# Nanobody substitutions against an Enterococcus rhodanese domain-containing protein

The target is a rhodanese domain-containing protein from Enterococcus.

Target sequence: MRSMNVQDFQAIVGQKEVVILDIRDKGAFEEFHLPNAISMPTTSLPNRLHELDKETTYYVLSHSGRRSDIIAQFLNNEGFNAYHIIGGMKAFRQLAA

Starting nanobody, numbered sequentially like the target: QVQLVESGGGLVQAGGSLRLSCAASGSILDILYAGWYRQAPGKQREVVATSWSGSDIGYADSVKGRFTISRDNDKNTVDLQMNNLKPEDTADYYCRALIRRAGESPGTYWGQGTQVTVSS

Predicted structure:
């Protein structure tokens, strides 16, 4: 299982190759989201796998990191290349504060 | 190892109801994801209902308000209540789950399917 802490994630956020799967609800995404983020709520994600590319590395971001762990495990079992961000958006924002 | 066994399929008239059940067996610690999928003849397999650990539940638009997914983690079952069935719901229905076993990384499993036929 692949994971990344928020310090390492902060160092790569904004690079063109860093694609974020933001699994928070759409309202949270619309309020604020990171560069190169795709809104992919957990309730719709299993129906939207055809939109994802197996050559792309995805960084799965939730509010607190607990759901992103499960989602990354699911995606990796589907043959995708996914990391989950430990501590989620909450930890990322606290680092920036 | 883990086995998923579906039951509850059959022939039903339009407007009727069926309850599908998916029983998971093996040394199961928990079910991280469970979904009900269907495949009609000549069509691609599609997910109709999903249940993530932590209560996130999703439905395909075509079944919202008619289908309800539920699970019992004590019995390791995942059920799909199908109400107001329509002929277009005719398909093979499959259970899929991401399951954690004691001492192992989680793995994804499929059931063998159960046929649902809805006649007009």
């Amino acid at each position: 299982m692949r994971s990344m802490n928020v310090q390492d994630f902060q160092a790569i956020v904004g690079q063109k190759e860093v694609v974020i799967l933001d699994i928070r609800d759409k309202g949270a995404f619309e309020e604020f989201h990171l560069p190169n983020a795709i809104s992919m709520p957990t309730t719709s994600l299993p129906n939207r796998l055809h939109e994802l590319d197996k050559e792309t590395t995805y960084y799965v971001l939730s509010h607190s990191g607990r759901r992103s762990d499960i989602i990354a495990q699911f995606l990796n079992n589907e043959g995708f290349n996914a990391y989950h961000i430990i501590g989620g958006m909450k930890a990322f924002r606290q680092l920036a504060a | 190892q883990v086995q998923l066994v579906e039951s509850g399929g059959g022939l039903v008239q339009a407007g009727g109801s069926l309850r599908l059940s998916c029983a998971a067996s093996g040394s199961i610690l928990d079910i991280l994801y469970a979904g009900w999928y269907r495949q009609a003849p000549g069509k691609q397999r599609e997910v109709v209902a999903t249940s993530w650990s932590g209560s996130d539940i999703g439905y395909a638009d075509s079944v919202k308000g008619r289908f309800t997914i539920s699970r019992d983690n004590d019995k390791n079952t995942v059920d799909l209540q199908m109400n107001n069935l329509k002929p277009e719901d005719t398909a093979d229905y499959y259970c899929r789950a991401l399951i954690r076993r004691a001492g192992e990384s989680p793995g994804t499993y499929w059931g063998q399917g159960t046929q649902v036929t809805v006649s007009s």

All structures and binding changes here come from computer predictions, not measurements.

## 1. Y33D

Problem: The starting nanobody is our template, meaning the best design so far. Its CDR1 residue Tyr33 rests against the target's Pro46 and Phe74. What is the predicted verdict on Y33D?

Solution: Unfavorable, with much weaker predicted binding. The model cannot place the variant reliably. A short, charged aspartate is probably a poor replacement for an aromatic ring against these nonpolar residues.

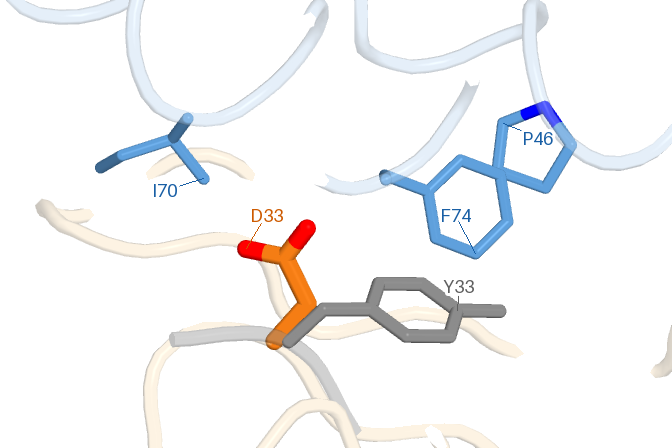
Y33D, laid onto the template's pose near target Pro46, Ile70 and Phe74, with the old side chain gray, the new one orange and target residues blue. The close-ups each come from a single predicted structure, whose polar contacts are dashed; the text counts only contacts that most of the models share.

## 2. W52M and R96K

Problem: Trp52 in CDR2 hydrogen-bonds to the backbone of the target's Thr42 and lies against its Thr42, Pro46, Ile70, Ile71 and Phe74. Arg96 in CDR3 forms a salt bridge with target Glu78. Do W52M and R96K together make the binder less effective in the prediction?

Solution: Yes, far less effective, and its placement becomes uncertain. Methionine lacks tryptophan's broad ring and hydrogen-bond donor, while lysine keeps arginine's charge but changes its geometry. Either could be responsible.

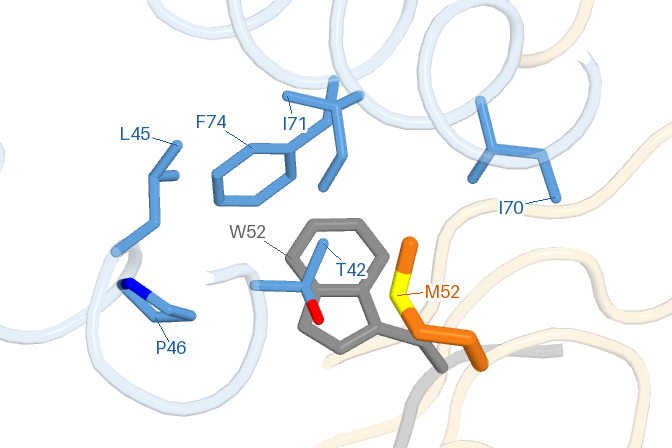
W52M beside target Thr42, Pro46, Ile70, Ile71 and Phe74.

## 3. L32I

Problem: Leu32 in CDR1 only grazes the target's Ile70 and Gln73. Would L32I be expected to raise or lower binding relative to the template?

Solution: Lower it sharply, most likely. No dependable binding position emerges. Such light contacts do not explain the loss, but isoleucine branches closer to the backbone and may disturb the loop.

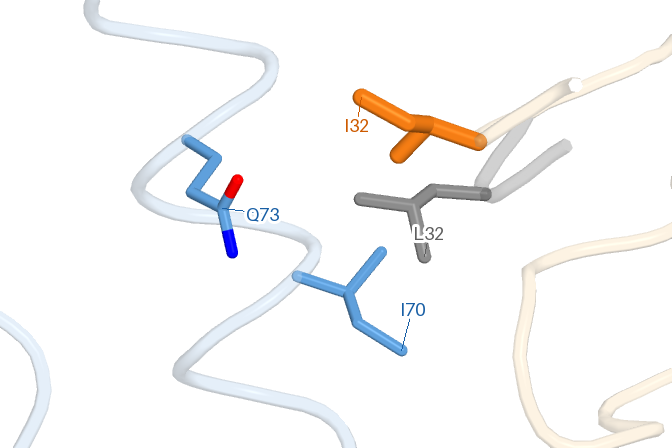
L32I beside target Ile70 and Gln73.

## 4. P106S

Problem: Pro106 in CDR3 brushes the target's Gln73 and Asn77. What is the predicted effect of P106S on binding?

Solution: Positive. Ser106 forms a hydrogen bond with target Asn77, suggesting that a small polar side chain suits these amides better than proline's ring. This variant becomes the template.

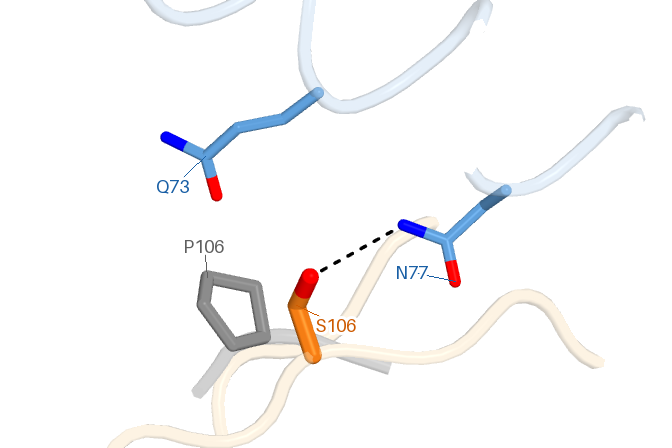
P106S beside target Gln73 and Asn77.

## 5. Y33G and G54W

Problem: The binder's Tyr33 contacts target Pro46 and Phe74, while Gly54 in CDR2 has no steady partner. Are Y33G and G54W together predicted to improve or spoil binding?

Solution: They are predicted to spoil it badly, and the model settles on no clear arrangement. Losing the tyrosine ring probably hurts, though the bulky tryptophan may contribute too.

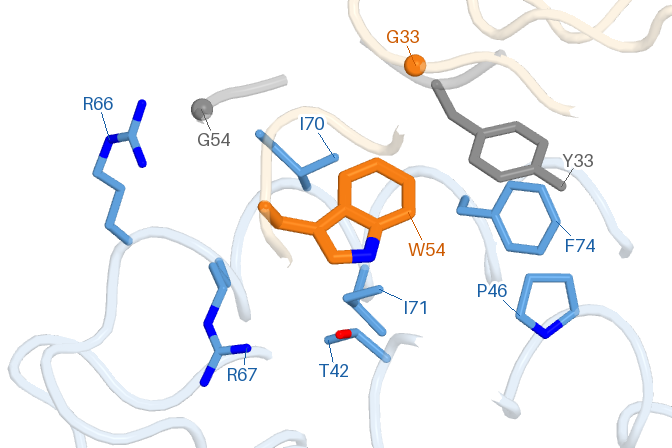
Y33G and G54W, laid onto the template's pose near target Pro46, Arg66, Arg67 and Phe74.

## 6. R96T

Problem: The binder's Arg96 pairs with the target's Glu78. What is the predicted verdict on R96T?

Solution: Unfavorable, with weaker predicted binding. Thr96 makes no lasting contact with the target. It is short and uncharged, so the lost salt bridge is the likely cause.

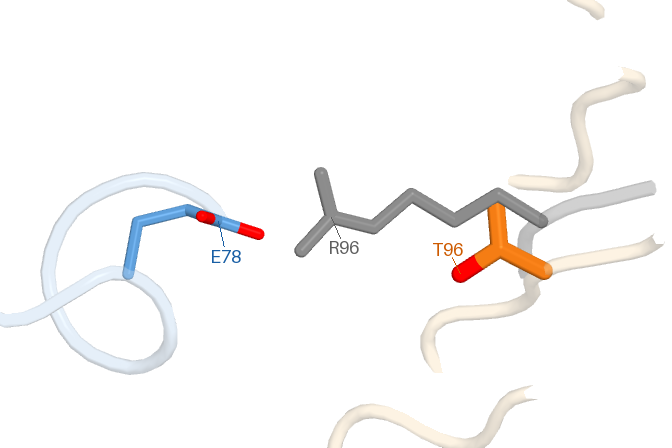
R96T beside target Glu78.

## 7. G54S

Problem: Gly54 in the binder's CDR2 has no consistent contact with the target. Does G54S make the binder less effective in the prediction?

Solution: Yes, less effective. Ser54 finds no partner either, so contacts offer no explanation. The loop may need a backbone shape that glycine adopts more easily.

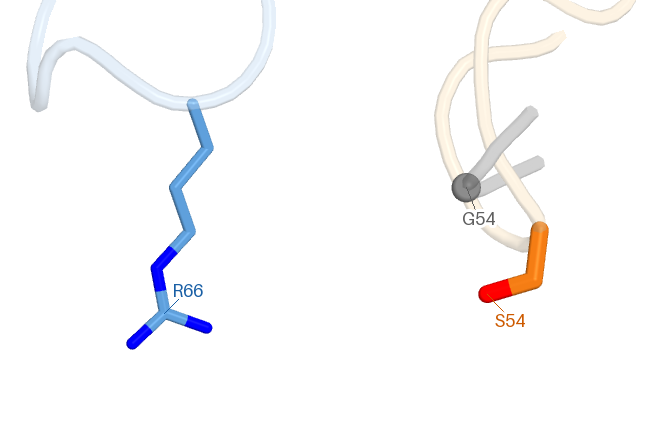
G54S near target Arg66.

## 8. L32D and G54R

Problem: The binder's Leu32 lightly touches target Ile70 and Gln73, and its Gly54 has no regular contact. Would L32D with G54R be expected to raise or lower binding?

Solution: Lower it, most likely. Asp32 keeps the light contacts, and Arg54 makes no steady ones. Elsewhere, binder Tyr33 and Thr50 lose their packing against target Pro46, and binder Ser106 loses its bond to target Asn77. New contacts, from binder Val47, Trp52 and Arg96 to target Asn47, Leu45 and Phe74 respectively, apparently do not compensate. Neither substitution can be singled out.

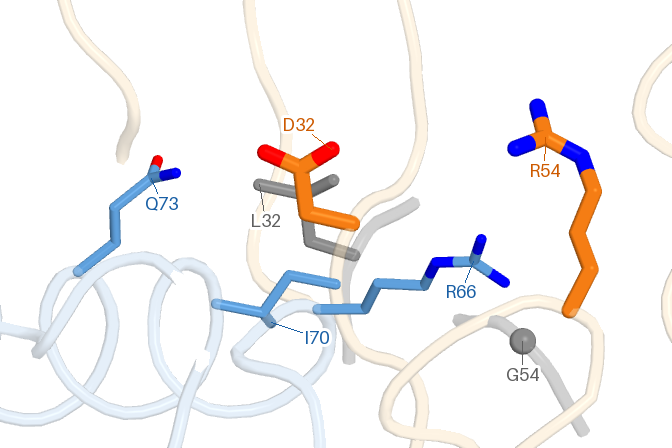
L32D and G54R near target Arg66, Ile70 and Gln73.

## 9. L32G

Problem: The template's Leu32 sits at the fringe of target Ile70 and Gln73. What is the predicted effect of L32G?

Solution: Negative, and strongly so. Gly32 grazes only target Ile70. Binder Val47 and Trp52 gain contacts with target Asn47 and Leu45, but binder Leu98 no longer presses against target Phe74. Leu32 may therefore help position other interface residues.

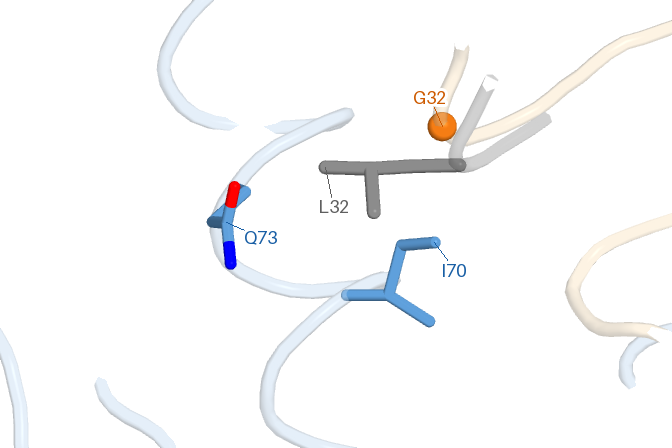
L32G beside target Ile70 and Gln73.

## 10. S106D

Problem: The binder's Ser106 hydrogen-bonds to the target's Asn77. Is S106D predicted to improve or spoil binding?

Solution: It is predicted to spoil it. Asp106 loses the bond and merely skims target Gln73 and Asn77. Polarity alone seems insufficient, perhaps because aspartate is charged and cannot donate a hydrogen bond as serine's hydroxyl can.

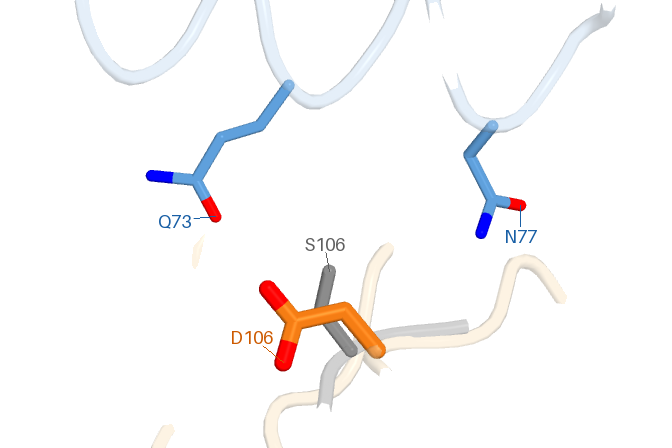
S106D beside target Gln73 and Asn77.

## 11. Y59Q and G107R

Problem: Tyr59 in CDR2 has no steady target contact, and Gly107 in CDR3 just reaches the target's Asn77. What is the predicted verdict on Y59Q with G107R?

Solution: Favorable, with stronger predicted binding, so both substitutions enter the template. Gln59 still has no partner, and Arg107 only brushes target Asn77. Binder Val47 gains a backbone hydrogen bond to target Asn47, while binder Trp52 and Arg96 settle against target Leu45 and Phe74. Binder Thr50 loses its packing on target Pro46, and binder Ser106 a hydrogen bond to target Asn77.

The same gains appear in variant 8, which fares worse than its template, so contacts do not explain this improvement. Neither substitution can take the credit alone.

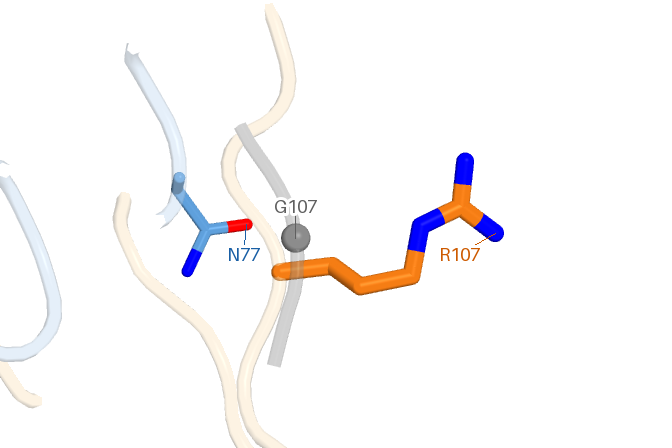
G107R beside target Asn77.

## 12. L32V

Problem: In the new template, Leu32 still makes only glancing contact with target Ile70 and Gln73. Does L32V make the binder less effective in the prediction?

Solution: Yes, far less effective, although Val32 keeps those contacts. Binder Trp52 loses its packing against target Leu45. Binder Thr108 gains a hydrogen bond to target Asn77 but stops packing against that residue and target Phe74. Along with the other replacements at position 32, this suggests that leucine's particular shape supports the binding surface indirectly.

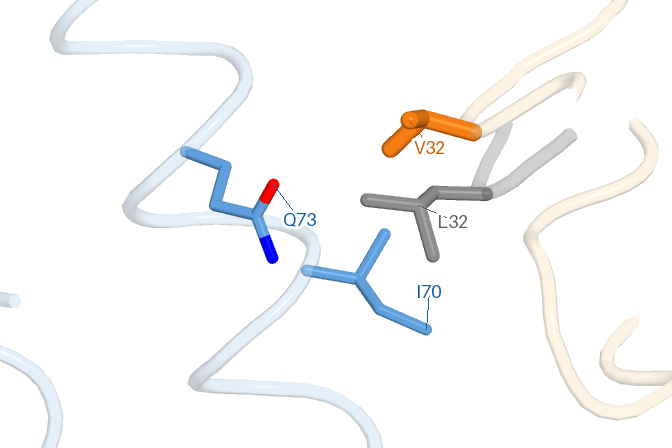
L32V beside target Ile70 and Gln73.

## 13. L98T

Problem: Leu98 in CDR3 lies against the target's Gln73 and Phe74. Would L98T be expected to raise or lower binding?

Solution: Lower it greatly, most likely. Thr98 only skims target Phe74 and Asn77. Binder Trp52 loses its packing on target Leu45, and binder Thr108 loses both its packing on target Phe74 and its backbone bond to target Asn77. Threonine is probably too short and polar to cover the phenylalanine ring.

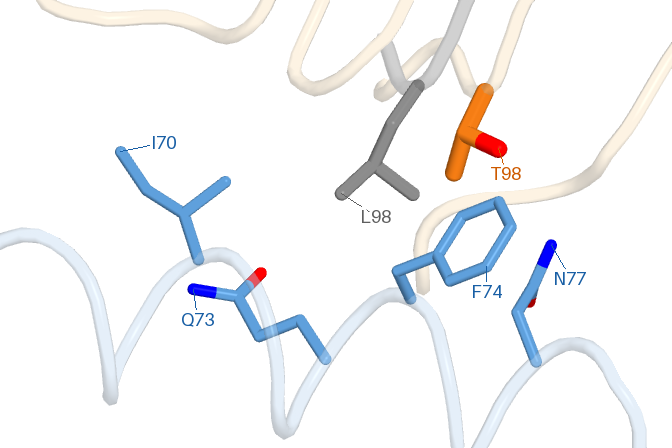
L98T beside target Ile70, Gln73, Phe74 and Asn77.

## 14. T50K

Problem: Thr50 in CDR2 lightly touches the target's Thr43 and Pro46. What is the predicted effect of T50K?

Solution: Negative, by a wide margin. The model finds no convincing way to seat the variant. A long, charged lysine may not fit so close to the target, with no acidic partner among threonine's contacts.

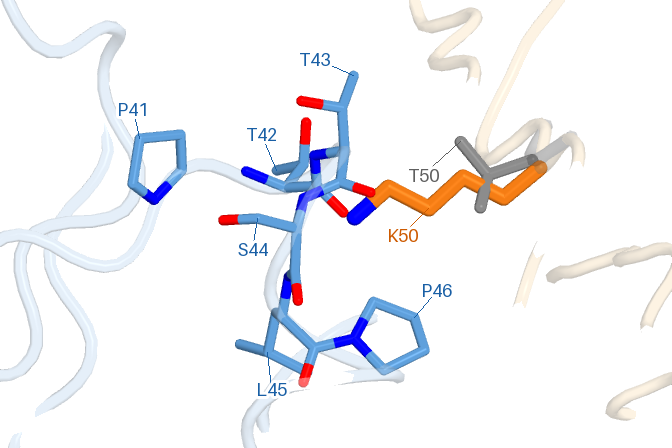
T50K, laid onto the template's pose beside target residues Pro41 through Pro46.

## 15. S106P

Problem: In this template, Ser106 hydrogen-bonds to target Gln73 and makes a backbone hydrogen bond with target Asn77. Is S106P predicted to improve or spoil binding?

Solution: It is predicted to spoil it. Pro106 keeps the backbone bond but loses the one to target Gln73, which points to the value of serine's hydroxyl.

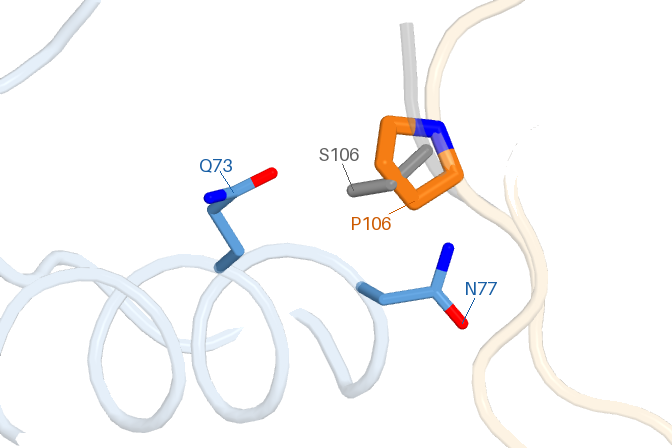
S106P beside target Gln73 and Asn77.

## 16. W52S

Problem: The binder's Trp52 hydrogen-bonds to the backbone of target Thr42 and nestles among target Thr42, Leu45, Pro46, Ile70, Ile71 and Phe74. What is the predicted verdict on W52S?

Solution: Unfavorable, with much weaker predicted binding and no trustworthy placement. Serine probably leaves this largely nonpolar pocket empty. Because the substitution is made alone, it shows the importance of Trp52 more directly than variant 2 does.

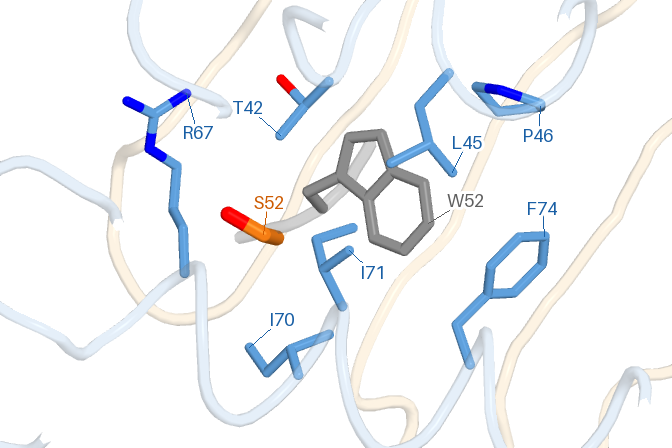
W52S beside target Thr42, Leu45, Pro46, Ile70, Ile71 and Phe74.

## 17. T108L

Problem: Thr108 in CDR3 rests against the target's Phe74 and Asn77 and makes a backbone hydrogen bond with the latter. Does T108L make the binder less effective in the prediction?

Solution: No, more effective. Leu108 keeps these contacts and also reaches target Glu78, although binder Arg96 stops packing against target Phe74. The larger, nonpolar side chain probably covers this helical surface better. This variant becomes the template.

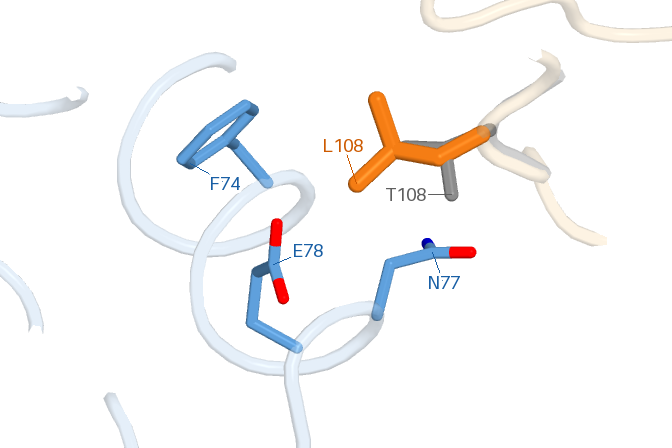
T108L beside target Phe74, Asn77 and Glu78.

## 18. S106P

Problem: With Leu108 in place, the binder's Ser106 still bonds to target Gln73 and, through the backbone, to target Asn77. Would S106P now be expected to raise or lower binding?

Solution: Lower it, most likely. Pro106 keeps the backbone bond and leans against target Gln73 without hydrogen-bonding to it. Binder Tyr33 and Thr50 gain packing on target Pro46, but binder Val47, Trp52 and Asp56 lose contacts with target Asn47, Leu45 and Thr42 respectively. Packing seems a poor substitute for serine's hydrogen bond.

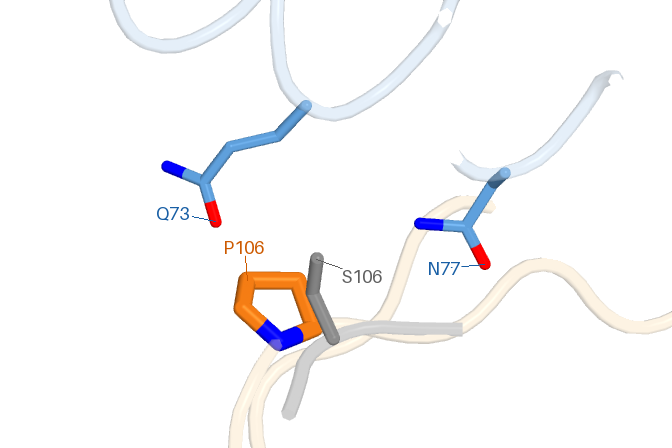
S106P beside target Gln73 and Asn77.

## The resulting design

The best design is variant 17, which carries Y59Q, P106S, G107R and T108L. It is predicted to bind far better than the starting nanobody, and its interface is modelled with confidence.

Final sequence: QVQLVESGGGLVQAGGSLRLSCAASGSILDILYAGWYRQAPGKQREVVATSWSGSDIGQADSVKGRFTISRDNDKNTVDLQMNNLKPEDTADYYCRALIRRAGESSRLYWGQGTQVTVSS

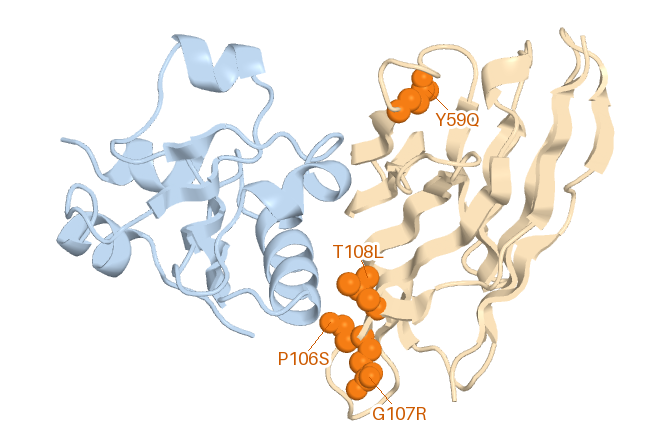
The final complex, with the target pale blue, the binder pale orange and side chains that differ from the start shown as orange spheres.

## What this target wants

The predictions favor large aromatic and nonpolar side chains over the target's hydrophobic patch. Binder Trp52 fills the pocket around target Leu45, Pro46, Ile70, Ile71 and Phe74, while binder Tyr33, Leu98 and Leu108 also cover target Phe74. Framework residues Tyr37 and Val47 meet target Pro46, though neither is varied here.

Around this patch, the predictions favor well-matched polar partners: arginine at binder position 96 for target Glu78, and a small hydroxyl at 106 for target Gln73 and Asn77. Binder Asp56, also unvaried, pairs with target Arg67 and Thr42. Binder Gln59 and Arg107 are supported only as a pair.

The predictions disfavor small or polar replacements at binder positions 33, 52 and 98, lysine at 50, and proline or aspartate at 106. They also favor keeping the binder's Leu32 and Gly54, which hardly contact the target yet may hold their loops in shape.